Interviewer: The target is large ribosomal subunit protein eL30, from an unclassified Candidatus Bathyarchaeota archaeon. Its sequence is: MDVDKAIATAVRTGKVMFGSNSALQSARTGRAKMIIVASNCPERIRKDIEYYCKLSKVPLLVYKGSSVDLAAVCGKPFLVAALTIRDPGDSDILKLAENNAEEIQGGAS

The starting binder is a nanobody: QVQLQESGGGLVQPGGSLRLSCAASGSISSILLMGWYRQPPGKQREWVATITSSGTKLYADSVKGRFAISRDNAKNTVYLQMNDLKPEDTAVYYCNAEQEGSKSWGQGTQVTVSS

In silico complex, binder last:
Amino acid sequence: MDVDKAIATAVRTGKVMFGSNSALQSARTGRAKMIIVASNCPERIRKDIEYYCKLSKVPLLVYKGSSVDLAAVCGKPFLVAALTIRDPGDSDILKLAENNAEEIQGGAS
Amino acid sequence: QVQLQESGGGLVQPGGSLRLSCAASGSISSILLMGWYRQPPGKQREWVATITSSGTKLYADSVKGRFAISRDNAKNTVYLQMNDLKPEDTAVYYCNAEQEGSKSWGQGTQVTVSS
């Protein structure tokens, strides 16, 4: 599966929120299908998101690329340290959660 | 503290071309995104184009195929080549730069496209 294509499709056809604050809030409430964090998401924020995702059983993907790479994939003119997938749309992104997020590498090799 | 200086704006007839320049100075080593926004008369500022530190180029739909963003790393300068200009491209064009945790803006340069 091409992770970059799946993310781009979810952004185009689904319901996606951007930002580490919205991701943290979504992780706390469990109101997300998946949360994705960039490799350079600040450690304190990433650890908080990881903690709440574990408690709320929200799948978490650590994207291989940085926040600038994730911005490019999402087609956004701002840095993306984290994003929240509320609705995957036409994307197969949620299949990554079925295969254990730790084994999934973001970005084209 | 990044300082941005735009230049290259002016008056041009429909179908004409202009090239905008944005020179960055100051704490520039950590700039991750540079780009252009514009504010048409009486409207809100809107995004035009962005180039990432890795060289990826992004464009608003309204300018795809007519505008081209590029970068000269030696001069820390980003360019916006604007071709086939239309009256609706009339706006103040602002350069911006984004570092982790902060954004910087230039003062803007006027582009006027009129018959």

Where does it sit?

Designer: On a patch formed by the target's helical residues S67, V68, A71 and A72 and its loop residues N40 and G75 through L79. Every structure here, and every verdict on whether binding rises, falls or holds, comes from computation rather than measurement. Numbering is sequential along each chain, not by an antibody scheme.

Interviewer: In what direction would the binder replacements L32I, L33F and Q99G move binding?

Designer: Sharply downward, the prediction says, with no reliable pose. In CDR1, L32 rests on target L79, and L33 on target V68, F78 and L79, while Q99 in CDR3 only grazes L79. The new side chains stay greasy in CDR1 but change shape, which may spoil the fit, though no single replacement can be blamed.

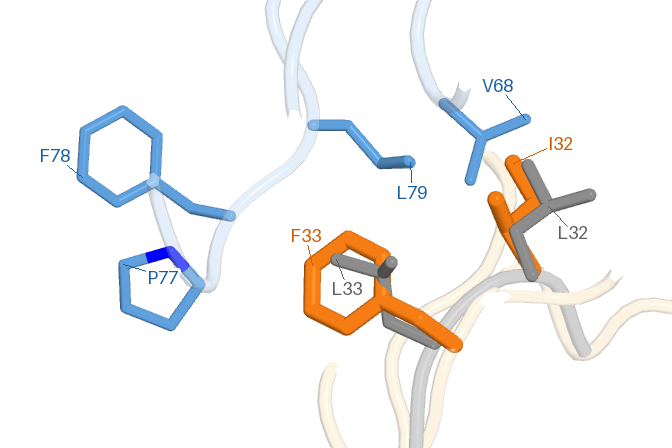
L33F and L32I are overlaid on the starting pose near target V68, F78 and L79, with old side chains gray, new ones orange and target residues blue. The close-ups each come from a single predicted structure, whose polar contacts are dashed; some don't hold up in repeat predictions, and the text doesn't count them.

Interviewer: Does the variant with L32R, T50S and T52D show enhanced affinity?

Designer: No, predicted affinity is greatly diminished, and no convincing complex forms. L32 lies against target L79, and in CDR2, T50 meets target P77 and T52 meets target V68. Arginine and aspartate bring charges to nonpolar partners, a plausible cost, and serine gives up a methyl group.

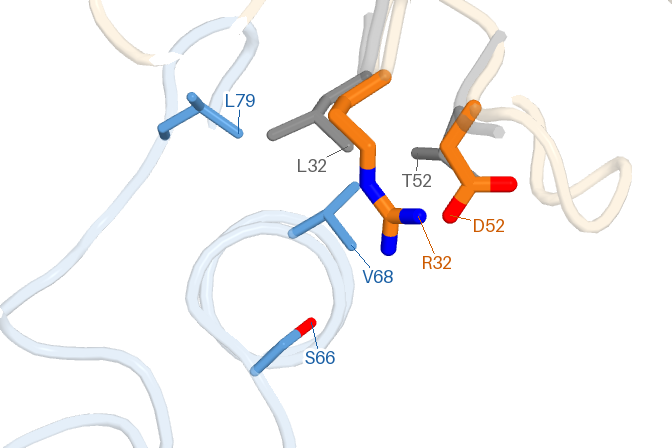
T52D and L32R are overlaid on the starting pose near target S66, V68 and L79.

Interviewer: I'm worried L32Y, Q99R and E100D might wreck binding. Should I be?

Designer: Yes, binding is predicted to worsen badly, leaving the placement uncertain. Q99 and E100 only brush target L79, with E100 also near target N40. L32 has the firmer contact, so its bulky replacement is a suspect, but an unproven one.

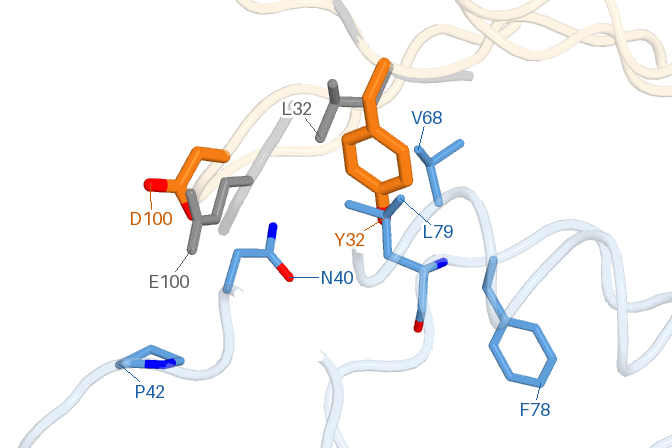
L32Y and E100D are overlaid on the starting pose near target N40, F78 and L79.

Interviewer: Which way would T50I and T52N move binding?

Designer: Far downward in the model, with no dependable pose. These threonines sit against target P77 and V68, respectively. Isoleucine may crowd the proline, or asparagine may be too polar beside the valine.

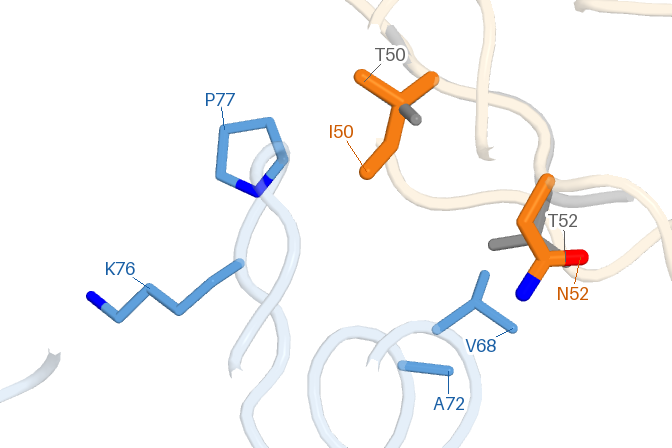
T52N and T50I are overlaid on the starting pose near target V68, A72 and P77.

Interviewer: Do L32I, S53V and T56L enhance affinity?

Designer: No, computed affinity falls steeply, and the binder finds no clear position. Besides L32 on target L79, this alters S53, which skims target V68, and T56, which rests on target A72. Adding hydrocarbon beside a nonpolar patch seems reasonable, but it still has to fit.

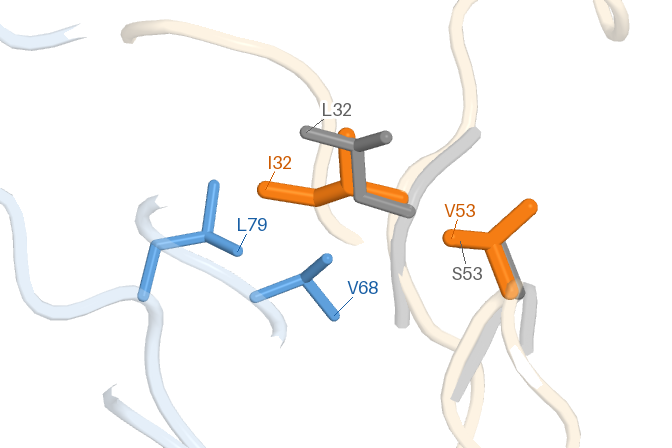
L32I and S53V are overlaid on the starting pose near target V68 and L79.

Interviewer: Should I worry about L32I, S53E and L58I?

Designer: Yes, the prediction is much worse, again without a trustworthy pose. L58 in CDR2 lies over target G75, where the lack of a side chain lets it approach the backbone. Isoleucine branches earlier than leucine and may fit poorly there or against target L79, while S53E puts a charge near target V68.

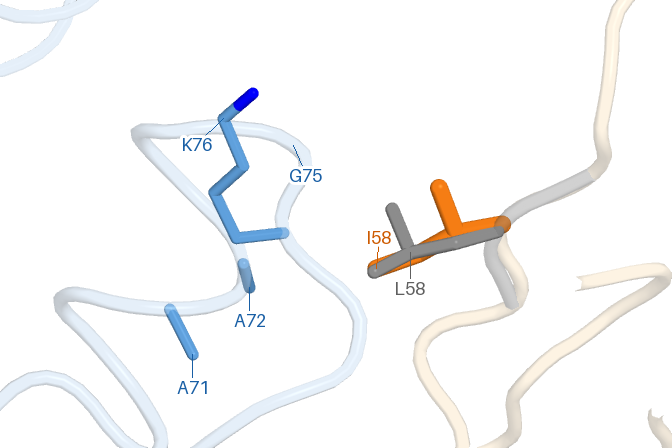
L58I is overlaid on the starting pose near target A72, G75 and K76.

Interviewer: Where would L58Q, E98V and E100Y take binding?

Designer: A long way down, as modelled, with no settled complex. The leucine covering target G75 turns polar, and CDR3 loses both E98, which leans on target L79, and the lightly engaged E100. Their separate effects are unknown. The starting design remains the running best.

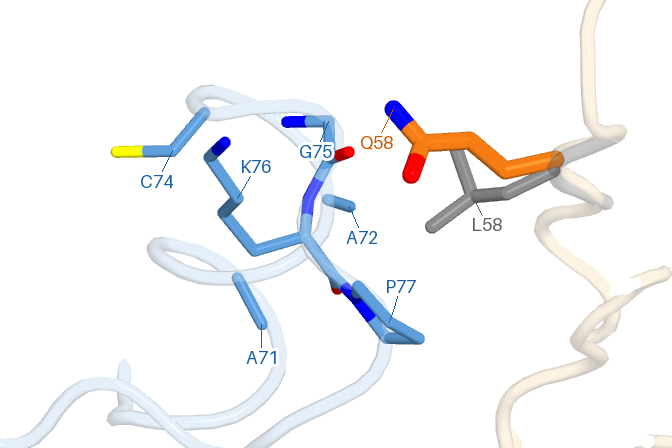
L58Q is overlaid on the starting pose near target G75, K76 and P77.

Interviewer: Does the variant with L33M, E98K and Q99E show enhanced affinity over the running best?

Designer: Yes, predicted affinity is enhanced, and all these replacements carry forward. M33 keeps the leucine's contacts with target V68, F78 and L79 and also reaches P77, perhaps because methionine is longer and more flexible. K98 leaves target L79 to lie against F78 and hydrogen-bond to the backbone of P77. Lysine suits that role, with a hydrocarbon stem and a donor at its tip. E99 still only grazes target L79, but the unchanged E100 gains a hydrogen bond to target S67. The credit belongs to the set.

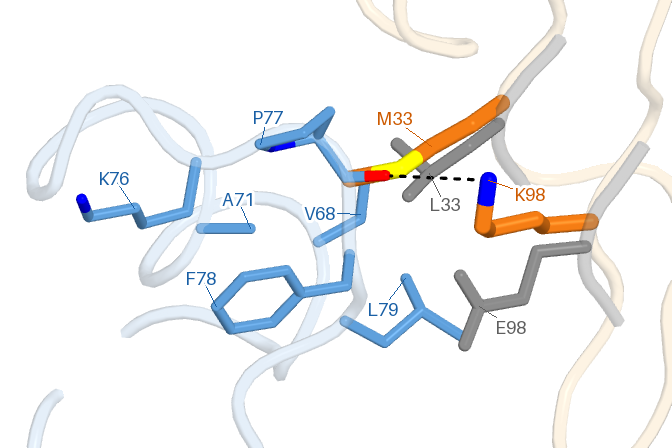
L33M and E98K are shown with target V68, P77, F78 and L79.

Interviewer: Might L32F alone wreck binding?

Designer: Yes, a severe loss is predicted, with no credible pose. Here the responsibility is clear, since nothing else changes. Leucine nestles against target L79, and I infer that a broad, rigid ring cannot take its place, even though both are hydrophobic.

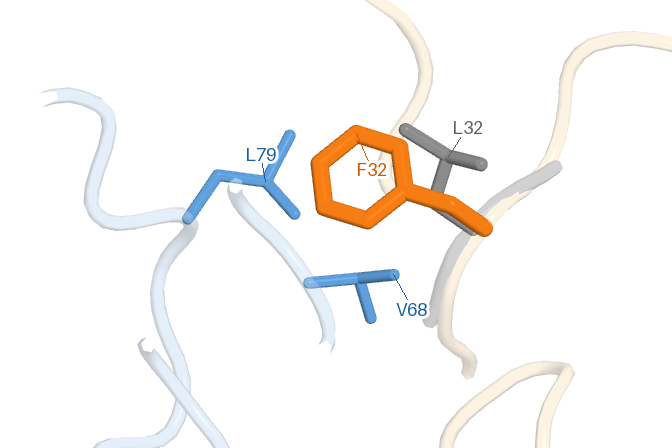
L32F is overlaid on the running best's pose near target V68 and L79.

Interviewer: In what direction would M33L, E99Q and K103Q move binding?

Designer: Steeply downward by prediction, and the pose becomes unreliable. This gives up the methionine spanning target V68 and P77 through L79, and neutralizes the glutamate near target L79. K103 in CDR3 has no lasting target contact. Losing the methionine's reach is a plausible cause, but it isn't isolated.

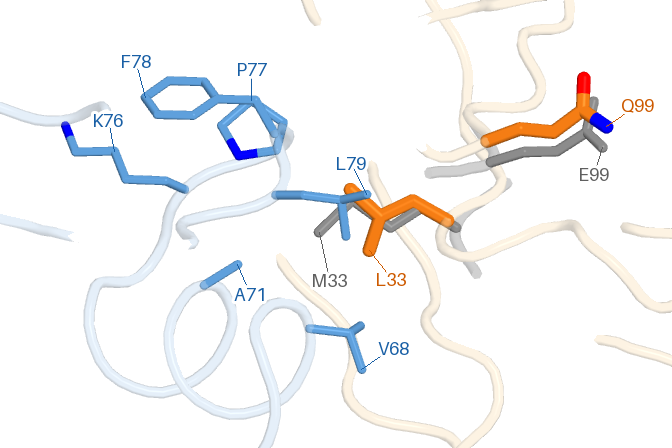
M33L and E99Q are overlaid on the running best's pose near target V68, P77, F78 and L79.

Interviewer: Does K103E enhance affinity?

Designer: Yes, the computed affinity improves, so it joins the running best. The contacts don't explain why. Neither lysine nor glutamate here touches the target steadily, and K98 actually loses its hydrogen bond to the backbone of target P77. The charge reversal might act through longer-range electrostatics or the shape of CDR3.

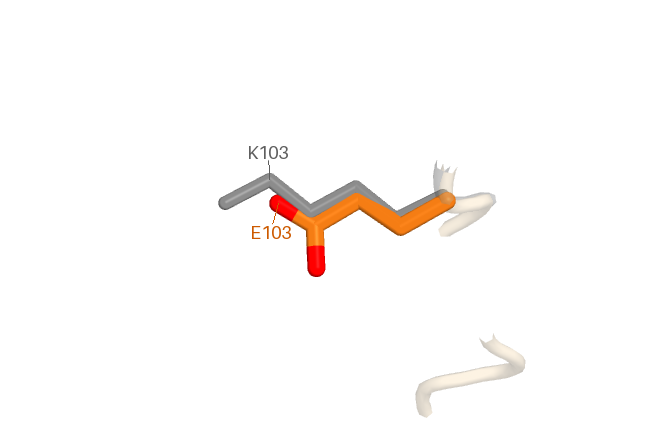
The binder's K103E is shown, with no target residue close enough to draw.

Interviewer: I'm worried about T52F, E99L and E100D. Should I be?

Designer: Yes, binding is predicted to worsen. F52 extends beyond target V68 to A71 and A72, but M33 loses its hold on V68 and T56 loses A72, so the ring seems to displace its neighbors. The shorter D100 no longer hydrogen-bonds to target S67 and merely brushes L79, as does L99. More contact at one position need not mean a better interface.

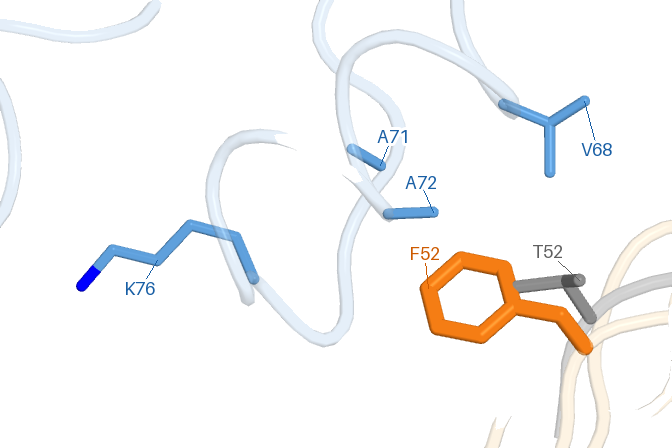
T52F is shown with target V68, A71, A72 and K76.

Interviewer: Which way, if any, would S54G and K57L move binding?

Designer: Upward, according to the prediction, and both are kept. Neither CDR2 position has a stable target contact before or after, so the contacts offer no explanation. Glycine may ease the loop's turn, or removing the lysine's charge may help, but both ideas are guesses.

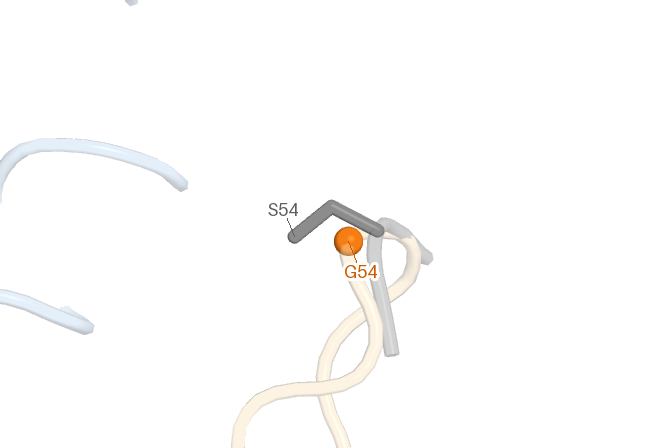
The binder's S54G is shown, with no target residue near enough to draw.

Interviewer: Do M33L and E99Q enhance affinity over this running best?

Designer: No, modelled affinity is diminished, though a pose survives. L33 holds target F78 and L79 but lets go of V68 and P77. Q99 still skims target L79, and E100 loses its hydrogen bond to target S67. T50 picks up contact with target P77, apparently without making up the loss. This supports keeping M33 and E99 as a pair, without separating their contributions.

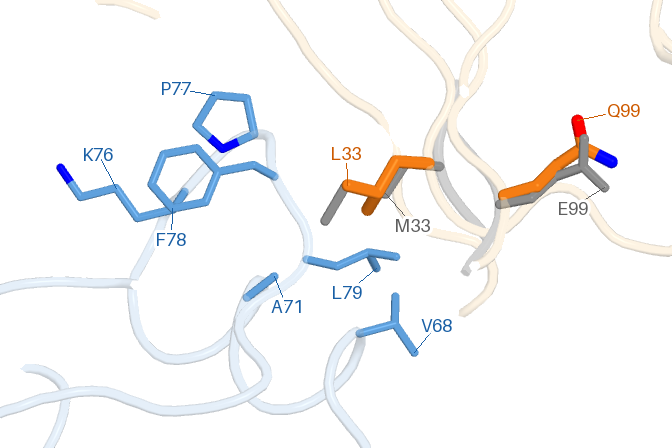
M33L and E99Q are shown with target V68, P77, F78 and L79.

Interviewer: Is S30G a danger to binding?

Designer: No, it is predicted to leave binding about the same. This CDR1 position makes no regular contact with the target as either serine or glycine, so there seems little to gain or lose. The running best keeps its serine.

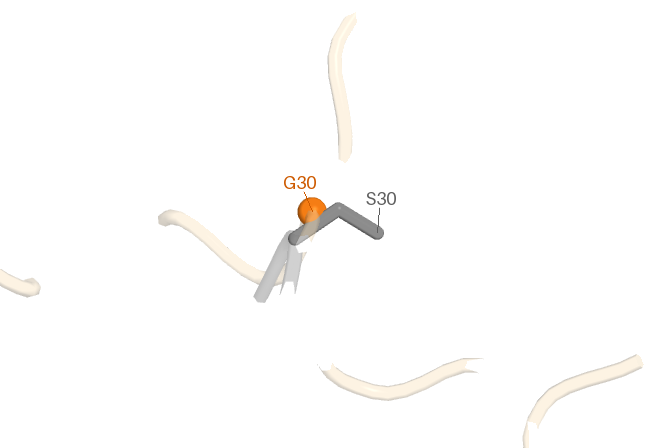
The binder's S30G is shown, with no target residue within drawing range.

Interviewer: Where would L32F move binding in the current design?

Designer: Far downward in the prediction, with no secure pose. L32 now touches target V68 as well as L79. The replacements adopted elsewhere don't appear to have made room for a ring.

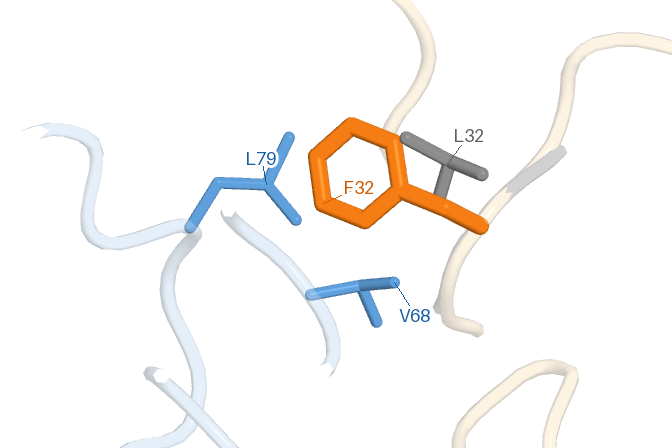
L32F is overlaid on the running best's pose beside target V68 and L79.

Interviewer: Does the variant with L32F, M33L and T56M show enhanced affinity?

Designer: No, predicted affinity is heavily diminished, and the binder's placement is unresolved. It disturbs both CDR1 residues on the target's V68 and L79, and lengthens the side chain facing target A72. L32F alone is enough for such a loss, so this says little about T56M.

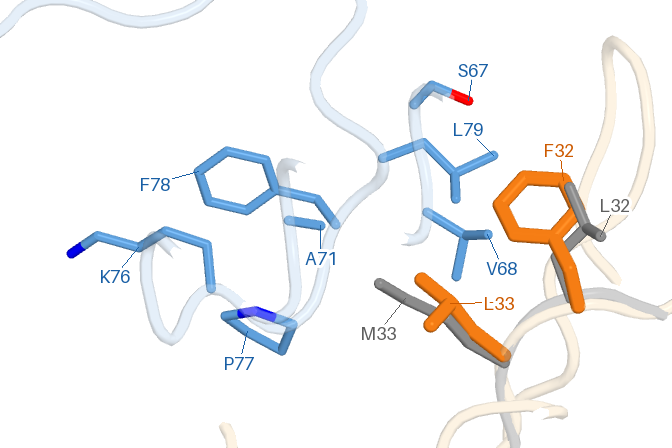
M33L and L32F are overlaid on the running best's pose near target V68, P77, F78 and L79.

Interviewer: Which design is best overall?

Designer: The one carrying L33M, S54G, K57L, E98K, Q99E and K103E. It is predicted to bind far better than the start, with a confidently modelled interface. Its sequence is: QVQLQESGGGLVQPGGSLRLSCAASGSISSILMMGWYRQPPGKQREWVATITSGGTLLYADSVKGRFAISRDNAKNTVYLQMNDLKPEDTAVYYCNAKEEGSESWGQGTQVTVSS

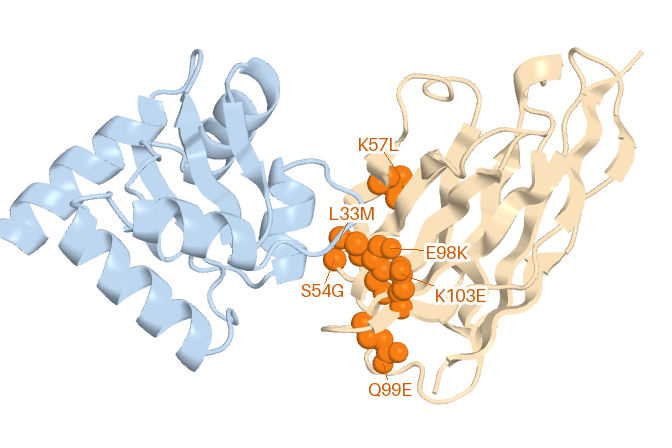
The whole final complex is shown with the target pale blue, the binder pale orange and side chains that differ from the start as orange spheres.

Interviewer: What does this target want from a binder?

Designer: The predictions favor closely fitted nonpolar side chains over the target's V68 and P77 through L79. That means leucine at binder position 32, against V68 and L79, and flexible methionine at 33, spanning the patch. Framework W47, never varied, covers target P77. The compact T52 and T56 meet the target's helix at V68 and A72, and L58 lies over target G75 and K76.

In CDR3, they favor K98 along target F78, accompanied by E99, and a glutamate at 100, long enough to hydrogen-bond to target N40 and S67. Away from the contacts, they favor E103 and the pairing of G54 with L57, for unclear reasons.

The clearest thing to avoid is phenylalanine at binder position 32, and every other replacement there also belongs to a variant predicted to bind far worse. With less certainty, since these changes come in groups, avoid bulk or added polarity at 52, replacing T50 or L58, shortening E100, and reverting M33 and E99.